User: The target is a two-component LuxR family transcriptional regulator from Sphingobacterium.

Target sequence: MTLEDNSNDKICIAFADDSTITQLLLKTLIAKDQRFHLILEADHGEMLLEKLRTAEKLPAVCILDLYMQPMNGIDTAYAIRKQYPEILLFGYSTSTEPKDIKNMLRAGVVAVSDKNAVNVSELLEKIYDYLSIPK

Starting minibinder: DGERVNPRALQLFARLLIALMRGNPDRARRLKDEIAGAGDEDQAEDIQQLAVIFVENPLSKEEFRLVVRALRPHRRYLGPDWPELLEALRAARN

This is the structural model for those sequences.
């Protein structure tokens, strides 16, 4: 996590999740993946938006948990899509409720991965594959 | 949904970290296997992933410090394992 690296060629990534254990997992695995550079981390949507507003460099990707307070992942996704339409949004949540998943997708999240079925390494592969497809 | 704290997984994870910091990888591997059986809800799954990573990839003292910091909000579930974790961190070599 605190290891020095030369990250100028890496995909800049951010996340919002209110679990310190999940935050540790994301930080650990992103730091070990040479394709990504973690630039912003937040406990919830409001903090992520504040950090985006003051960031010197915007992430290419944000990973959003659904269940966060005071600002959940659905509301966060809508706000990011409105203010930063170029940022790709990926959901990472334990919710399997079809309504929650639909609402994330409607808010502009490109895919929602179930934490119980997709580990963080697999999530990072999905994100990389998405970004590798020619437009 | 309510908080998805898994106290058993947290307790086992703290003991795994203590074992790693004290240079006892056999105990850490056994604890990793116990964590795999601790549950499948959100926190337990994250803890299971972390346990595998830390058993397979040696951590520096500074990295252990960051991990212990991430556990601090959950210290009330750790009982005597919390002060033992802090002692192990202070004694860890880097």
């Amino acid at each position: 996590m605190t290891l020095e690296d030369n990250s100028n060629d890496k995909i800049c990534i951010a996340f919002a999740d209110d679990s310190t254990i999940t935050q540790l997992l994301l930080k650990t695995l992103i730091a070990k993946d040479q394709r990504f550079h973690l630039i912003l981390e937040a406990d919830h949507g409001e903090m992520l938006l504040e950090k985006l507003r003051t960031a010197e460099k915007l992430p290419a990707v944000c990973i959003l948990d659904l269940y966060m307070q005071p600002m959940n992942g659905i509301d966060t996704a809508y706000a990011i899509r409105k203010q930063y339409p170029e940022i790709l949004l990926f959901g990472y949540s334990t919710s399997t409720e079809p309504k929650d998943i639909k609402n994330m997708l409607r808010a502009g999240v490109v895919a929602v991965s179930d934490k119980n079925a997709v580990n963080v390494s697999e999530l990072l592969e999905k994100i990389y594959d998405y970004l590798s497809i020619p437009k | 949904d309510g908080e998805r704290v898994n106290p058993r997984a947290l307790q086992l994870f703290a003991r795994l970290l203590i074992a790693l910091m004290r240079g006892n990888p056999d105990r850490a591997r056994r604890l990793k296997d116990e964590i795999a059986g601790a549950g499948d809800e959100d926190q337990a799954e994250d803890i299971q992933q972390l346990a595998v990573i830390f058993v397979e990839n040696p951590l520096s003292k500074e990295e252990f410090r960051l991990v212990v910091r991430a556990l601090r909000p959950h210290r009330r579930y750790l009982g005597p394992d919390w002060p033992e974790l802090l002692e192990a961190l202070r004694a860890a070599r880097n």

Model: All structures and outcomes discussed here are computed predictions rather than measurements.

User: The first trial is E62→N in the binder's helix 4, where E62 has no lasting target contact. Which direction would binding move?

Model: Probably nowhere; predicted binding stays about flat. N62 also makes no lasting contact, which may explain the tolerance. The starting design remains the template, the best design so far.

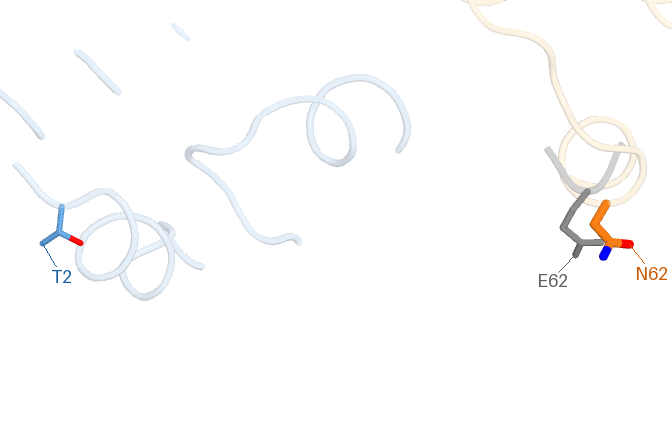
E62→N with target T2, showing the old side chain in gray, the new one in orange and target residues in blue. Throughout, dashed lines are the polar contacts of just the one model drawn; a bond that most other predictions lack is treated as absent in the text.

User: Could F54→I with E62→L give a tighter hold? F54, in helix 3, grazes target L24 and T28.

Model: No, a far looser hold is predicted. No reliable binding pose emerges, and the effects of the two substitutions cannot be separated.

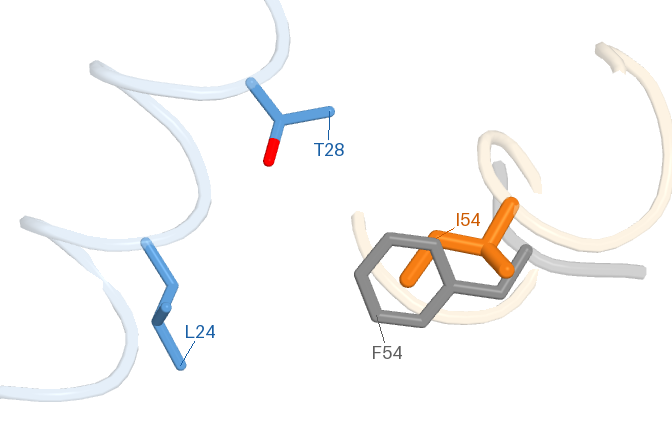
F54→I with target L24 and T28.

User: Identify the impact of Q43→F in helix 3, where the glutamine lightly touches target I21.

Model: Predicted binding strength decreases sharply. The binder cannot be placed with confidence, perhaps because a rigid ring fits poorly where a flexible polar side chain sits.

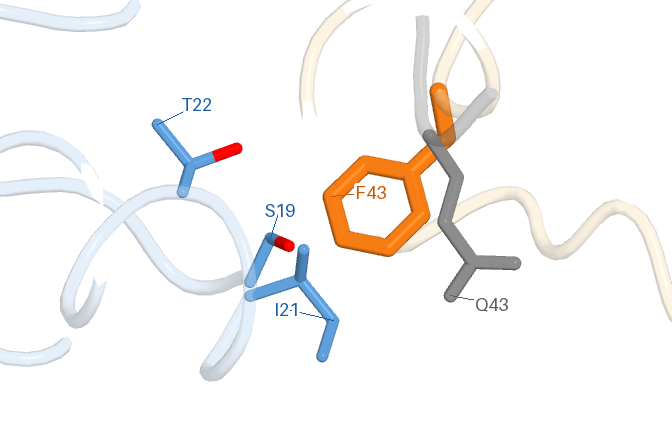
Q43→F overlaid on the template's pose, with target S19, I21 and T22.

User: E45, also in helix 3, has no consistent target contact. If the template acquires E45→R, which way would binding move?

Model: Upward, by a large predicted margin. R45 only brushes target N116, so direct contacts explain little; the charge reversal may relieve repulsion among the binder's nearby acidic residues. E45→R joins the template.

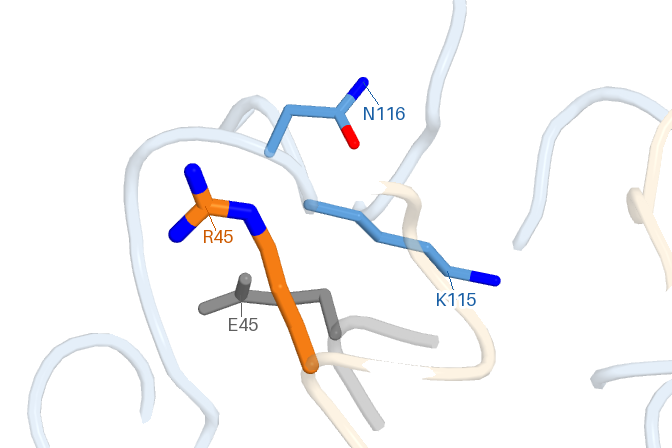
E45→R with target K115 and N116.

User: Could E3→A tighten the hold? E3, in the binder's N-terminal loop, rests against target S19 and hydrogen-bonds to it.

Model: No, the modelled hold is looser. A3 merely grazes target T94, while binder D1 gains backbone hydrogen bonds to target D18 and D65 but brings its negative charge near D65. The lost S19 bond and that repulsion may both contribute. E3 stays.

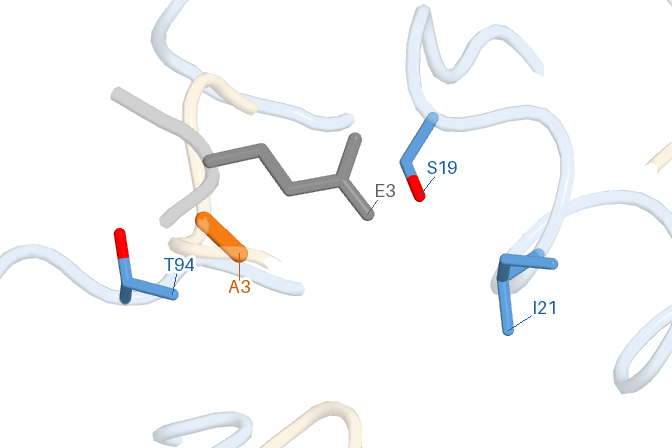
E3→A with target S19, I21 and T94.

User: What is the impact of D46→N with I53→E, both in helix 3? D46 hydrogen-bonds to target T22 and contacts L25, while I53 lies against target T28, L29 and K32.

Model: Computed binding strength falls steeply, with no dependable pose. Altering T22's partner or placing a charge against nonpolar L29 could each be responsible.

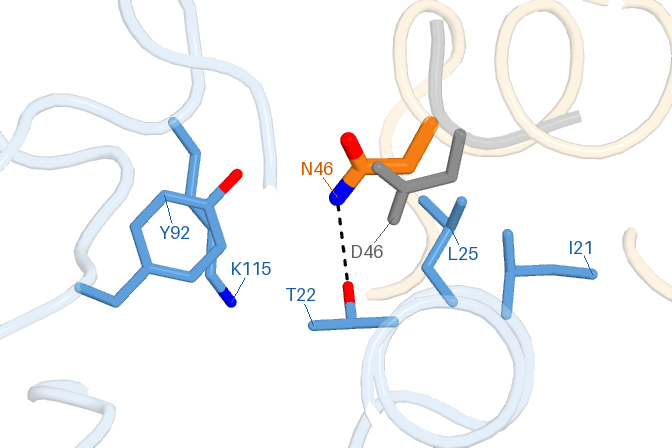
D46→N with target I21, T22, L25, Y92 and K115.

User: D42, in helix 3, sits against target T94. Where would D42→E take binding?

Model: Upward, according to the prediction. E42 keeps the T94 contact, hydrogen-bonds to target T22 and forms a salt bridge with target K115. The extra methylene probably supplies the reach, outweighing a close approach to the target's acidic D17. D42→E is carried forward alongside R45.

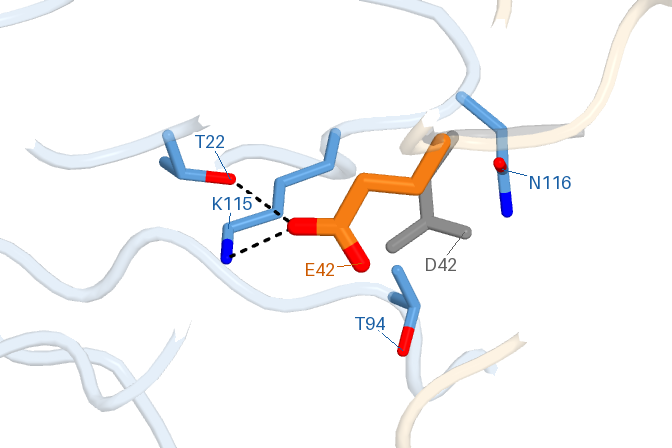
D42→E with target T22, T94, K115 and N116.

User: Could I53→W with N57→R strengthen the grip? I53 contacts target L29 and K32, and N57, in the following loop, just reaches K32.

Model: No, a much weaker grip is expected. W53 meets target T28 and L29 but loses K32, and R57 finds no steady partner. Tryptophan may be too bulky, or arginine may be repelled by K32. Neither is kept.

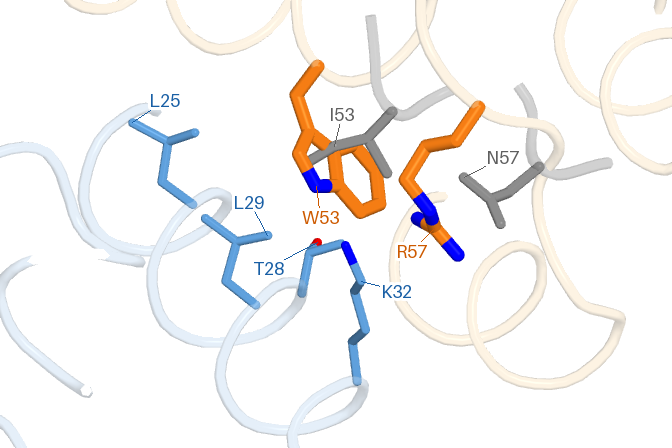
I53→W and N57→R with target L25, T28, L29 and K32.

User: Identify the impact of L50→F in helix 3, where the leucine nestles against target L24 and L25.

Model: Predicted binding strength decreases greatly. F50 contacts target L25 and T28, the binder shifts, and its helix 4 residues V67 and A70 lose target L24. A70 also loses its backbone hydrogen bond to target T20. The larger ring seems to pry helix 4 away.

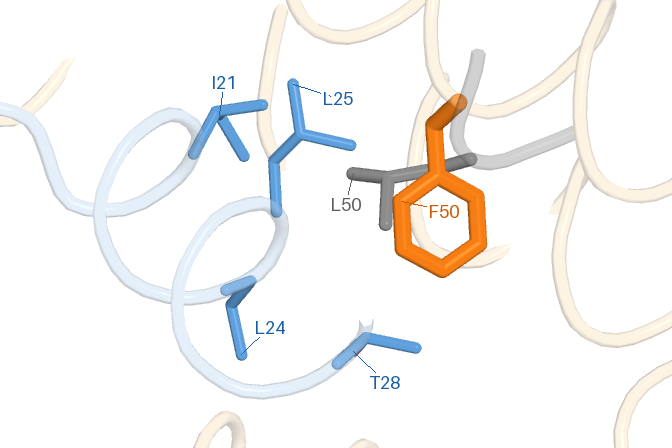
L50→F with target I21, L24, L25 and T28.

User: Binder R45 now skims target K115 and N116. Which direction would binding move with the reversal R45→E?

Model: Downward, and far, in the prediction. No convincing pose remains. Arginine thus outranks glutamate with either D42 or E42 in the binder, suggesting that charge matters here despite the sparse contacts.

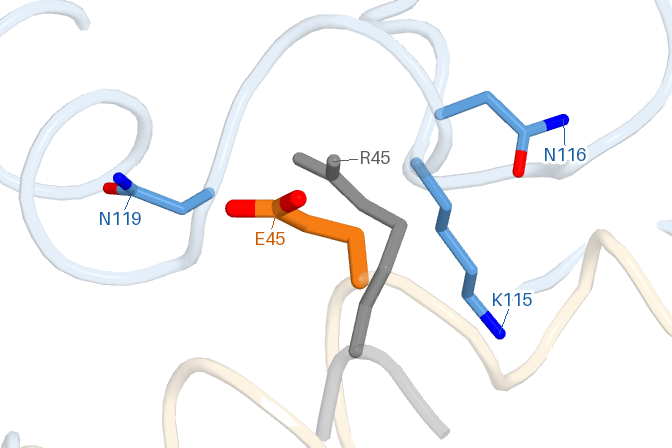
R45→E with target K115, N116 and N119.

User: Could F54→V alone give a tighter hold? In this template, F54 only brushes target T28.

Model: No, the computed hold is far looser. V54 has no persistent target contact, but so small a loss hardly explains the result. The ring may instead support the binder's own helix packing.

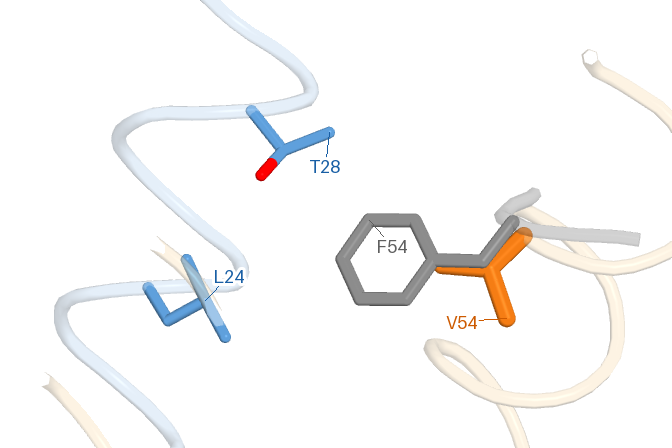
F54→V with target L24 and T28.

User: How does Q49→N affect binding strength? Q49, in helix 3, leans on target L25.

Model: It is predicted to decrease. N49 still touches L25, so the contacts offer no clear cause; the shorter amide may reach nearby polar groups less easily. The template keeps Q49.

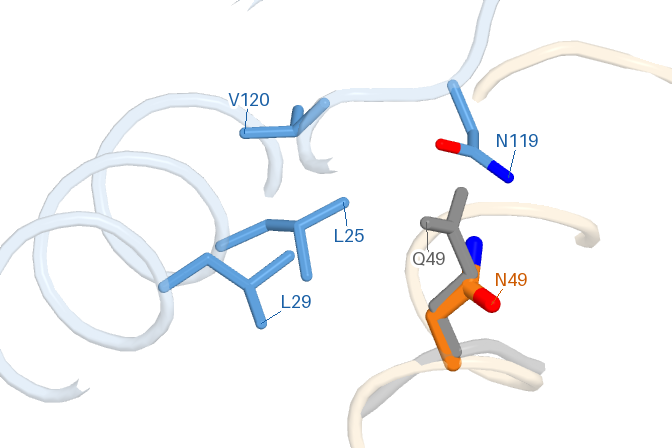
Q49→N with target L25, L29, N119 and V120.

User: Suppose the template acquires D1→S and E42→P. D1, at the N-terminus, has no stable target contact, while E42 engages target T22, T94 and K115 and lies near D17. Which way would binding move?

Model: Upward, the prediction indicates. The S1 backbone hydrogen-bonds to target D18, and P42 rests against target K115 and N116. Binder R45 gains a hydrogen bond to the N116 backbone, and binder Q49 contacts target N119 and hydrogen-bonds to S121.

Removing two negative charges near the target's acidic loop may help, and proline often suits a helix's first turn. Neither substitution can be credited alone, and both enter the template.

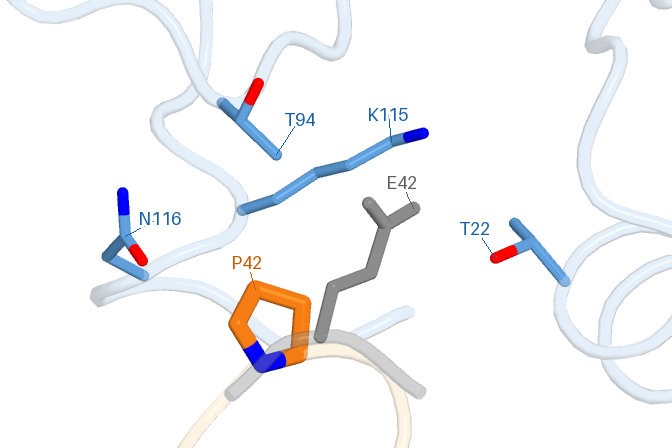
E42→P with target T22, T94, K115 and N116.

User: Could S1→D with I47→Y tighten the hold? S1 has that backbone bond to target D18, and I47, in helix 3, grazes target I21.

Model: No, a far looser hold is modelled. The D1 backbone bonds to target T94 instead, and Y47 still only grazes I21. Binder E3 approaches the like-charged target D17, while binder R45 and D46 lose their hydrogen bonds to the target. Added charge, added bulk or both may be the cause.

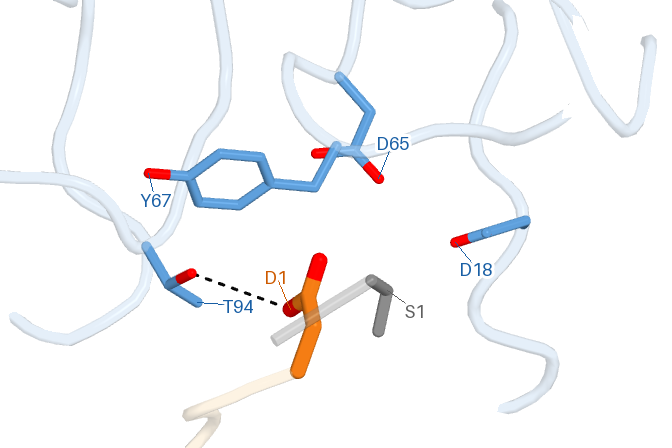
S1→D with target D18, D65, Y67 and T94.

User: Identify the impact of F54→N. Here F54 lightly touches target L24 and T28.

Model: Expected binding strength drops sharply. The binder repositions, with N54 hydrogen-bonding to the backbone of target A117, while binder S1, R45 and D46 lose their hydrogen bonds to the target. As with valine, and possibly isoleucine, a smaller side chain may deprive the binder of internal support.

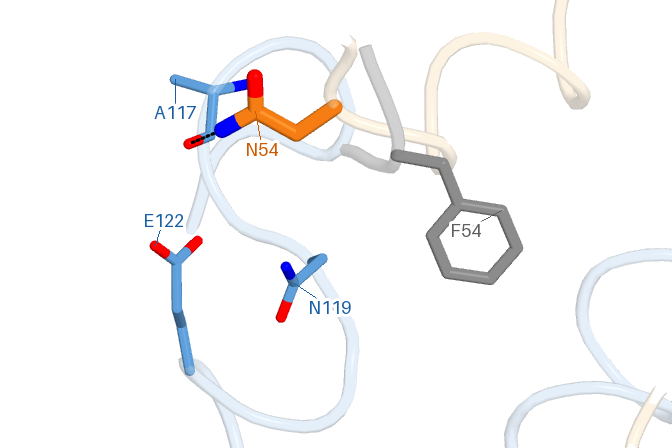
F54→N with the binders superimposed, showing target A117, N119 and E122.

User: L50 still lies against target L24 and L25. Where would binding go with L50→F on the present template?

Model: Downward, by a wide predicted margin. F50 keeps both leucine contacts, but the pose changes and the binder loses the links from its S1 to target D18, P42 to N116, and I53 to T28. On both templates, the ring appears to fit only by displacing other contacts.

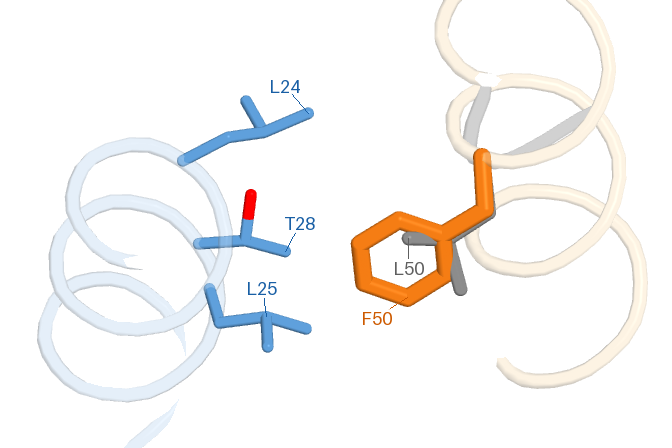
L50→F with the binders superimposed, showing target L24, L25 and T28.

User: Could Q43→Y with Q49→K give a firmer hold? Q43 skims target I21, while Q49 contacts target L25 and N119 and hydrogen-bonds to S121.

Model: No, the predicted hold is much looser. In an altered pose, Y43 lies against I21, and K49 contacts target K115 and bonds to its backbone. Binder S1 and R45 lose their hydrogen bonds to the target, and P42 leaves K115. The new contacts apparently fail to compensate, though either substitution could be responsible.

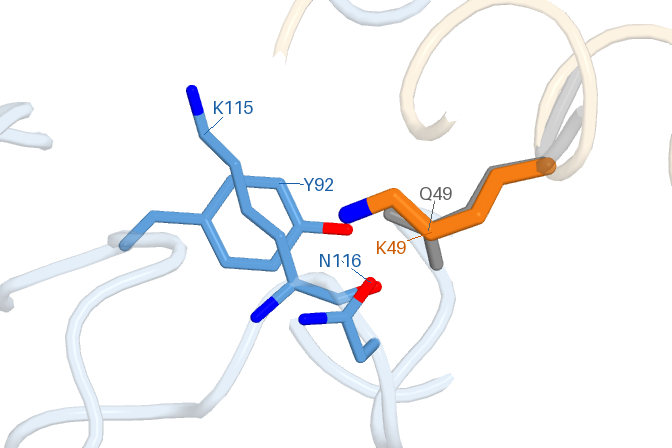
Q49→K with the binders superimposed, showing target Y92, K115 and N116.

User: Which design ranks best overall?

Model: The template carrying D1→S, D42→P and E45→R relative to the start. It has a confidently modelled interface and is predicted to bind far better than the starting design.

Final sequence: SGERVNPRALQLFARLLIALMRGNPDRARRLKDEIAGAGDEPQARDIQQLAVIFVENPLSKEEFRLVVRALRPHRRYLGPDWPELLEALRAARN

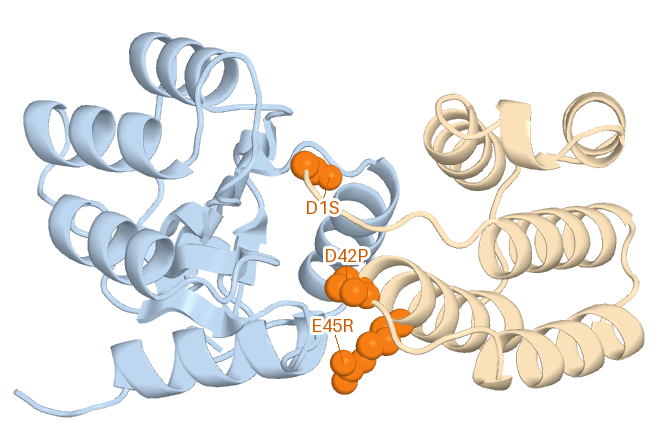
The whole final complex, with the target in pale blue, the binder in pale orange and side chains that differ from the start as orange spheres.

User: What does this target want from a binder?

Model: The predictions favor moderately sized aliphatic side chains against the target helix spanning T20 to K32: binder L50 on target L24 and L25, and binder I53 on T28, L29 and K32. Beside them, binder D46 hydrogen-bonds to target T22. Binder V67 and A70 cover target L24, and binder L10 and H74 meet target I21, though no trial varies those four.

Toward the target's K115 to S121 stretch, they favor arginine over glutamate at binder position 45 and glutamine over asparagine at 49. At 42, glutamate outranks aspartate, and proline paired with S1 ranks higher still. At the N-terminus, the S1 backbone and E3 provide hydrogen bonds to target D18 and S19.

They disfavor phenylalanine at binder positions 43 and 50, glutamate at 45 and alanine at 3. They also favor keeping F54 over smaller side chains, even though it scarcely touches the target.